# Designing an antibody Fv against an ACT domain-containing protein

The surface covered by this antibody had two parts: a helical stretch rich in charged side chains, and a set of loops that included an acidic tail. It belonged to the target, an ACT domain-containing protein from Oscillospiraceae. All structures and binding changes described here were computational predictions rather than observations.

Target sequence: MKFRLTIDIDELNYAQAIRAILPFVKKEDIPLPEMVLSAAESPGVLENFLKFIPREKQDELILKTFDKNKVRIIAKAHRTAAKYGVDMKISDVSLEERTDDVIVY

Starting antibody: VH: EVKLVESGGGLVQPGGSLTLSCATSGFSVKKRNFYWVRQTPEKRLEWVAYIRHGKGDKYYSDAVKGRFTISRDNAKNTLFLQMSRLKSEDTAVYYCARVRDSPIKYWGQGTSVTVSS VL: DVVMTQTPLSLPVSLGDQASISCRSSQSLLNSRGNNLLHWYLQKPGQSPKLLIYKASNRASGVPDRFSGSGSGTDFTLKISRVEAEDLGVYFCSQSIQTPRVTFGGGTKLEIK

The predicted pose of the binder on its target:
């Protein structure tokens, strides 16, 4: 049997998400200035920079960063599952805007 | 800055065809959901077509089903509405519009389509 | 389809007056997450519609606090506490409970007496 897992995220802190992935991705795959990324571990640097970017642009940054790093995200998910004794083959992951609507055919 | 700009409207005879374009910037069209919405001469707003993010599932109102086709070019960040077998009741200002969360949040300026003998 | 009924069709006011616009839907707009999927738009003369209020009561970015939305289920109200000249135009309510089948009210024209 093939499975699909859907995870609904209501709130995501973008600075925390970027900081968490930095050790596992190339800095060129995050559309932020190199100087900001190099100082991202310092408290408040990422948060302060992001608050001066329009929210729509922050949203696009997160979506683009996720897409550019899908292969690394899948590899991390496989390694994490293996630590808990679970073998799985993930064919794809995607991060998308969730709308608060229901499709009516 | 989020921008949507429609073009391609004009005067067309009944039974004719026309393709509208919507140039977008400030976001990825593949990741977003869009309507074409029209405003009639009586100022009523009506949905025409809808395209989903990702695979791009397409939906049409009963008034245009079989005659109109919504599409997108992800590389060019552009949406299209191909209209065929046009009728006088298709006369309207056509807006491309982007959904955010639940509402339509961003509207283009509109392009006018007149179907007249 | 969900029918959206706006009243009044025309609302003449003096600047500084309070204005109130009603929107009624033929079905409940309350979704399973507890949100009323009812939105208000303002179309100023010669412009496209702009989002004013979303999910019944939330002001869109840049919308002055003199605009407020209320209501739940099938009955909704938009209020303008002190009408200014920039508020003149046509107001539309809209539902998104049955995507893609969004429907709009017939509009309320806010105009000077």
């Amino acid at each position: 049997m093939k499975f699909r897992l859907t995870i609904d995220i209501d709130e995501l802190n973008y600075a925390q998400a970027i900081r968490a992935i930095l050790p596992f991705v190339k800095k060129e795959d995050i559309p932020l200035p190199e100087m900001v990324l190099s100082a991202a571990e310092s408290p408040g640097v990422l948060e302060n920079f992001l608050k001066f970017i329009p929210r729509e642009k922050q949203d696009e940054l997160i979506l683009k960063t996720f897409d550019k790093n899908k292969v690394r995200i899948i590899a991390k998910a496989h390694r994490t599952a293996a630590k808990y004794g679970v073998d799985m083959k993930i064919s794809d992951v995607s991060l998308e805007e969730r709308t608060d609507d229901v499709i009516v055919y | 800055e989020v921008k949507l700009v429609e073009s391609g409207g004009g005067l067309v005879q009944p039974g004719g065809s026309l393709t509208l374009s919507c140039a977008t910037s400030g976001f990825s069209v593949k990741k977003r959901n869009f309507y074409w919405v029209r405003q009639t001469p009586e100022k009523r707003l009506e949905w025409v077509a809808y395209i989903r993010h990702g695979k791009g599932d397409k939906y049409y109102s009963d008034a245009v089903k079989g005659r109109f086709t919504i599409s997108r070019d992800n590389a060019k960040n552009t949406l299209f509405l191909q209209m065929s077998r046009l009728k006088s009741e298709d006369t309207a200002v056509y807006y491309c519009a982007r959904v955010r969360d639940s509402p339509i949040k961003y509207w283009g300026q509109g392009t006018s389509v007149t179907v007249s003998s | 389809d969900v029918v959206m009924t706006q009243t009044p069709l025309s609302l003449p006011v003096s600047l500084g007056d309070q204005a109130s616009i009603s929107c009624r839907s033929s079905q409940s707009l309350l979704n399973s997450r507890g949100n009323n999927l009812l939105h208000w738009y303002l179309q100023k003369p010669g412009q496209s519609p702009k989002l004013l209020i979303y999910k019944a009561s939330n002001r869109a970015s840049g919308v002055p606090d003199r605009f407020s939305g209320s209501g739940s289920g099938t009955d909704f109200t938009l209020k303008i506490s002190r009408v200014e000249a920039e508020d003149l135009g046509v107001y539309f309510c809209s539902q998104s409970i049955q995507t893609p089948r969004v429907t709009f009210g017939g509009g309320t024209k806010l105009e000077i007496k």

Antibody residues are labelled heavy or light and numbered sequentially along each chain.

## Light Asn35→Thr

The predicted binding verdict on light Asn35→Thr was that it worsened. In CDR-L1, the asparagine had hydrogen-bonded to target Asp100. Threonine can also donate a hydrogen bond, but its shorter, branched side chain may not have reached the carboxylate. The variant could not be placed reliably on the target, and the starting design was kept.

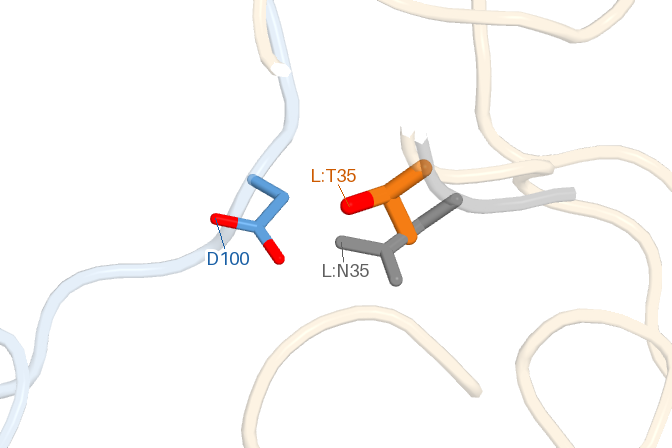
Light Asn35→Thr near target Asp100, with the old side chain in gray, the new one in orange and the target in blue. These views use one predicted model apiece and draw its polar contacts as dashes; the description keeps to bonds found in a majority of the models.

## Heavy Arg32→Asn

Bearing heavy Arg32→Asn, the antibody was predicted to bind less strongly. This CDR-H1 arginine had formed salt bridges with target Glu56, Glu60 and Glu97, linking the helical face to the tail. No dependable structure emerged for the variant, but a short, neutral amide probably could not replace a long cation among these acids. Arginine stayed.

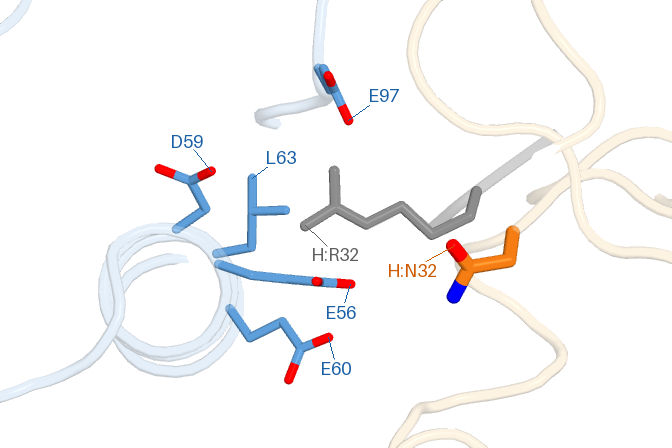
Heavy Arg32→Asn with target Glu56, Asp59, Glu60, Leu63 and Glu97.

## Heavy Lys31→Leu / light Ser96→Asn

Computed affinity following heavy Lys31→Leu / light Ser96→Asn turned out higher. The CDR-H1 lysine had rested against target Leu63, formed a salt bridge with Asp67 and hydrogen-bonded to the Leu95 backbone. Leucine gave up the polar contacts and nestled against target Leu63, Lys64 and Asp67. Even charged residues have carbon stems that can accommodate a hydrophobic neighbour. In CDR-L3, light residue 96 only grazed target Asp101, before and after.

Elsewhere, heavy Lys30 took over the bridge to target Asp67, heavy Arg52 gained one to target Glu96, and heavy Ser28 added a hydrogen bond to target Glu60. Heavy Phe27 eased away from that glutamate, and close approaches between like charges disappeared around CDR-H3. The contacts suggested a larger role for leucine, but neither mutation was tested alone. Both were carried forward in the best design so far.

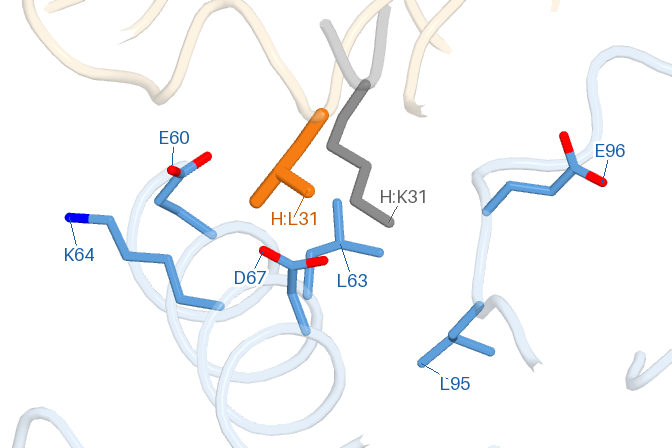
Heavy Lys31→Leu with target Leu63, Lys64, Asp67 and Leu95.

## Heavy Gly54→Asn

Heavy Gly54→Asn made essentially no change in predicted binding. The CDR-H2 glycine had no consistent partner, and asparagine merely brushed target Asp92, Ser94 and Glu96. Such glancing contact apparently added little, and glycine was retained.

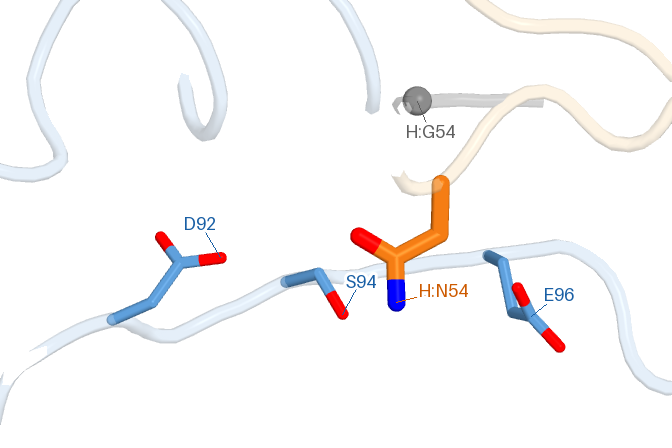
Heavy Gly54→Asn with target Asp92, Ser94 and Glu96.

## Light Thr99→Pro

The effect of light Thr99→Pro on modelled binding was negative. This CDR-L3 threonine had hydrogen-bonded to target Asp101, lain against Asp101 and Ile103, and paired its backbone with those of target Val102 and Val104. Proline lacks both a hydroxyl and a backbone NH, so it may have disrupted this strand-like pairing. The variant's position on the target was uncertain, and it was dropped.

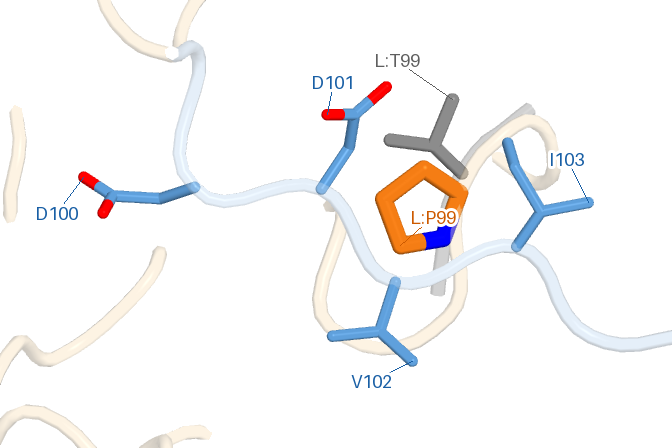
Light Thr99→Pro with target Asp100, Asp101, Val102 and Ile103.

## Heavy Leu31→Ile

For heavy Leu31→Ile, the verdict was that predicted binding worsened. Both isomers sat against target Leu63, Lys64 and Asp67, so the contacts did not explain the difference. Isoleucine branches closer to the backbone and perhaps fitted less comfortably. Leucine was kept.

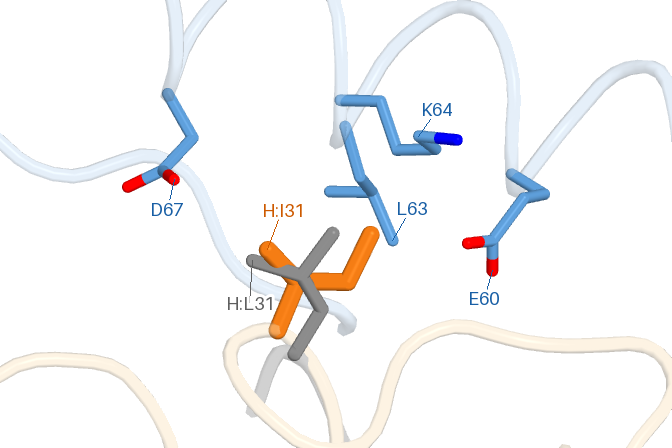
Heavy Leu31→Ile with target Glu60, Leu63, Lys64 and Asp67.

## Heavy Phe27→Ile

With heavy Phe27→Ile, the antibody was expected to bind less strongly. Either side chain in this CDR-H1 position only skimmed target Glu56 and Glu60. However, heavy Arg32 lost its salt bridge to target Glu56, while heavy Arg100 settled against that glutamate. The aromatic ring may have helped shape the loop and position its neighbours. Phenylalanine remained.

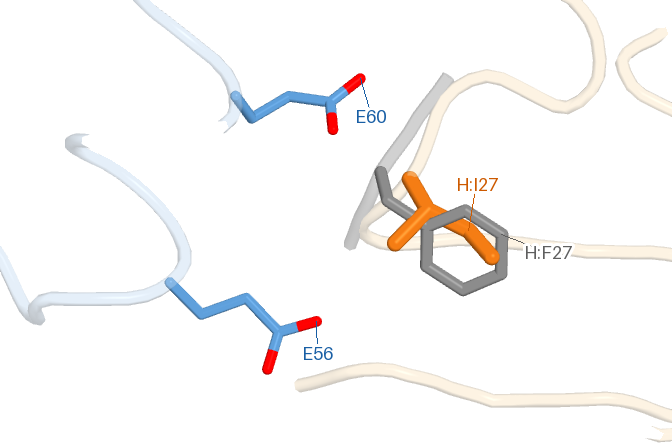
Heavy Phe27→Ile with target Glu56 and Glu60.

## Heavy Lys30→Asn / heavy Arg32→Lys

Predicted affinity following heavy Lys30→Asn / heavy Arg32→Lys turned out far lower. The first mutation removed the charge that had paired with target Asp67. The second kept a positive charge where arginine had bridged target Glu56, Glu60 and Glu97, but lysine's compact ammonium group spans carboxylates less readily than a broad guanidinium. The complex could not be modelled with confidence, and either mutation might have been responsible. Neither was kept.

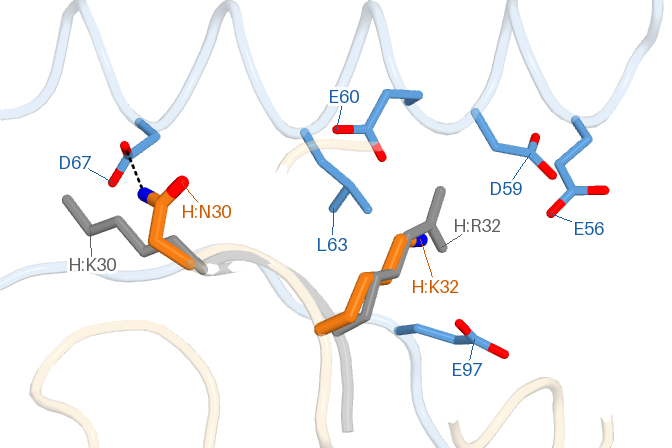
Heavy Lys30→Asn / heavy Arg32→Lys with target Glu56, Glu60, Asp67 and Glu97.

## Heavy Ser28→Tyr

Heavy Ser28→Tyr gave a worse predicted binder. In CDR-H1, serine had hydrogen-bonded to target Glu60 through both backbone and side chain. Tyrosine preserved only the backbone bond and leaned on target Lys64, which lost its contact with heavy Leu31. Heavy Arg100 gained packing against target Glu56, but the new contacts apparently did not repay those losses. Serine stayed.

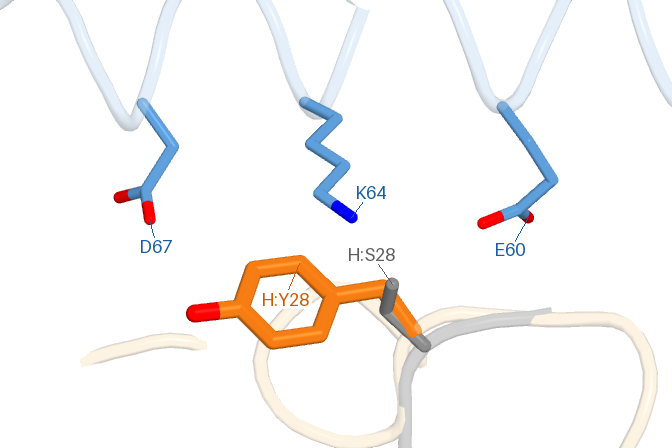
Heavy Ser28→Tyr with target Glu60, Lys64 and Asp67.

## Heavy Arg32→Phe / light Leu37→Ile

The effect of heavy Arg32→Phe / light Leu37→Ile on computed binding was strongly negative. Phenylalanine could not reproduce arginine's salt bridges with target Glu56, Glu60 and Glu97. The CDR-L1 leucine had lain against target Asp100 and Asp101, a fit that isoleucine may have disturbed. No trustworthy arrangement was found, and the two effects could not be separated. Both mutations were discarded.

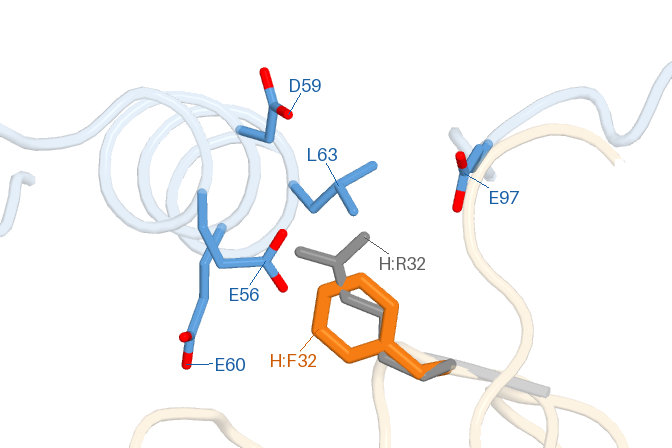
Heavy Arg32→Phe with target Glu56, Asp59, Glu60, Leu63 and Glu97.

## Heavy Arg32→Tyr

The verdict on heavy Arg32→Tyr was that predicted binding worsened greatly. This time the cation facing target Glu56, Glu60 and Glu97 was the only residue changed. Tyrosine's own contacts could not be established, but the result suggested that bulk and a hydroxyl were poor substitutes for a guanidinium in this acidic cluster. Arginine was retained.

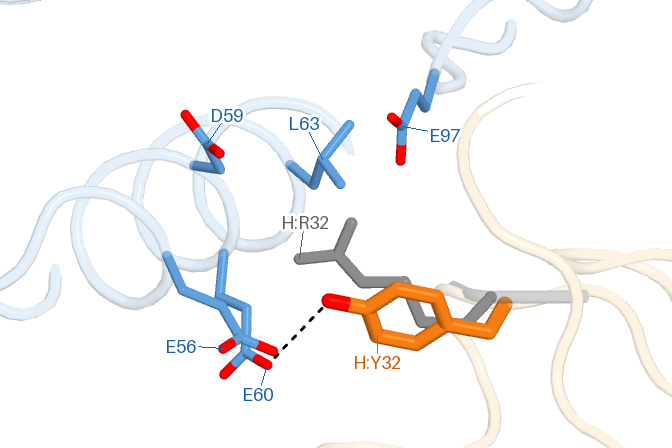
Heavy Arg32→Tyr with target Glu56, Asp59, Glu60, Leu63 and Glu97.

## Light Ile97→Val

Bearing light Ile97→Val, the antibody was predicted to bind with about the same strength. Both residues in this CDR-L3 position made a backbone-to-backbone hydrogen bond with target Val102. Trimming the side chain probably mattered little because the main chain supplied the contact. The best design so far kept isoleucine.

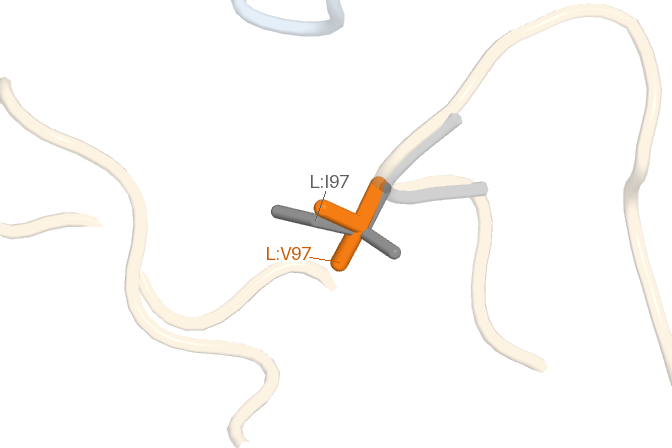
Light Ile97→Val, with no target residue near enough to be drawn.

## Heavy Arg98→Lys

Modelled affinity following heavy Arg98→Lys turned out lower. At the base of CDR-H3, arginine had formed a salt bridge with target Glu56, whereas lysine paired with target Glu97. Heavy Arg32 also lost its bridge to target Glu56 and came to rest against target Leu63. Since the charge was conserved, the reach and shape of the cation probably mattered. The mutation was dropped.

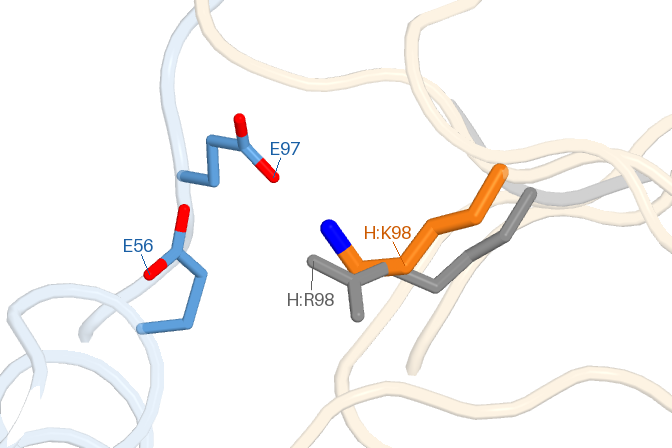
Heavy Arg98→Lys with target Glu56 and Glu97.

## Heavy Leu31→Ile / heavy Arg52→Lys

Heavy Leu31→Ile / heavy Arg52→Lys gave a far worse predicted binder. Leucine had fitted against target Leu63, Lys64 and Asp67, while the CDR-H2 arginine had bridged to target Glu96 and touched Ile103. The variant's contacts were too uncertain to read. Isoleucine alone had done less damage, which suggested that lysine added a cost, at least in this pairing. Neither was carried forward.

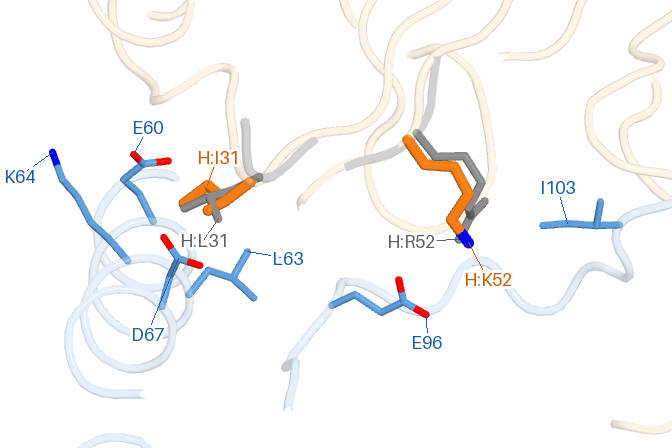
Heavy Leu31→Ile / heavy Arg52→Lys with target Leu63, Lys64, Asp67, Glu96 and Ile103.

## Heavy His53→Gln

The effect of heavy His53→Gln on predicted binding was positive. The CDR-H2 histidine had lain against target Glu96 and hydrogen-bonded to it. Glutamine kept the packing but bonded instead to the backbone of target Glu97. Its flexible amide may have found better geometry there, with a partner less mobile than a glutamate side chain. This variant became the best design so far.

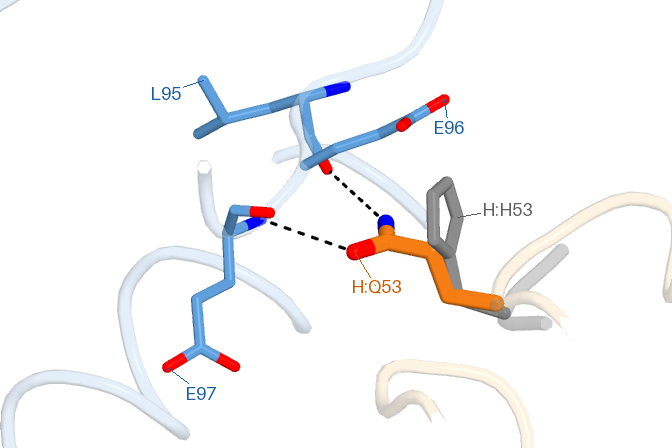
Heavy His53→Gln with target Leu95, Glu96 and Glu97.

## Heavy Gly54→Asn, beside heavy Gln53

For heavy Gly54→Asn in this background, the verdict was that predicted binding improved. Where glycine had made no lasting contact, asparagine lightly touched target Asp67, Lys70, Ser94, Leu95 and Glu96. The same mutation had been neutral beside heavy His53, so the neighbouring glutamine may have changed how the loop sat, although these faint contacts did not fully explain the gain. The mutation was kept.

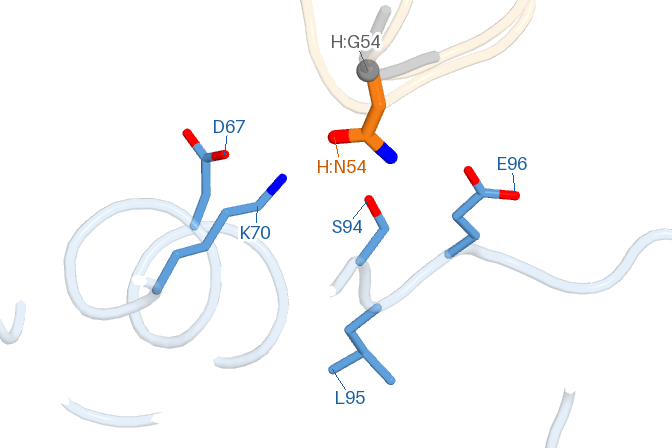
Heavy Gly54→Asn with target Asp67, Lys70, Ser94, Leu95 and Glu96.

## The final design

The best design overall carried heavy Lys31→Leu / heavy His53→Gln / heavy Gly54→Asn / light Ser96→Asn. It was predicted to bind far better than the start, with moderate confidence in the modelled interface.

Final antibody: VH: EVKLVESGGGLVQPGGSLTLSCATSGFSVKLRNFYWVRQTPEKRLEWVAYIRQNKGDKYYSDAVKGRFTISRDNAKNTLFLQMSRLKSEDTAVYYCARVRDSPIKYWGQGTSVTVSS VL: DVVMTQTPLSLPVSLGDQASISCRSSQSLLNSRGNNLLHWYLQKPGQSPKLLIYKASNRASGVPDRFSGSGSGTDFTLKISRVEAEDLGVYFCSQNIQTPRVTFGGGTKLEIK

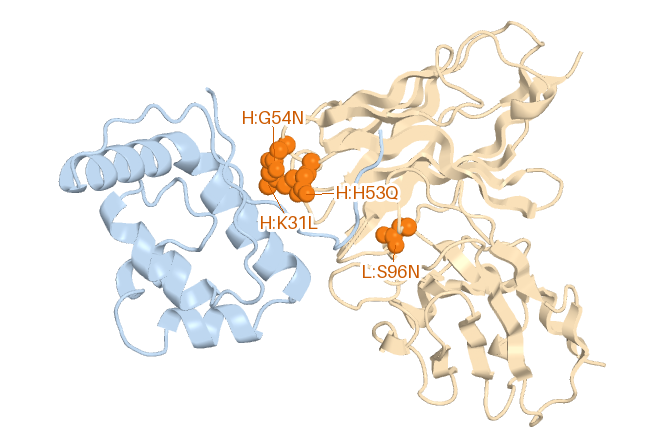
The final complex, with the target in pale blue, the antibody in pale orange and side chains that differ from the start as orange spheres.

## What this target wants from a binder

The predictions favored arginines facing the target's acids. In the final model, heavy Arg32 paired with target Glu60 and Glu97, heavy Arg98 with target Glu56, and heavy Arg100, which was never varied, with target Glu56 and Asp59.

Along the helix, the favored arrangement was a small hydroxyl at heavy 28, a cation at heavy 30 for target Asp67, and leucine at heavy 31 against target Leu63, with phenylalanine preserved at heavy 27. Near target Glu96 and Glu97, the predictions favored amides: glutamine at heavy 53 and, alongside it, asparagine at heavy 54. They also favored keeping light Asn35 and Thr99, although the hydrogen bonds these had made to the tail were absent from the final model.

The predictions argued against neutral or aromatic replacements for heavy Arg32, a bulky ring at heavy 28 and proline at light 99. They also disfavored lysine at heavy 98 and isoleucine at heavy 31, where matching the charge or hydrophobicity was not enough and side-chain shape appeared to count as well.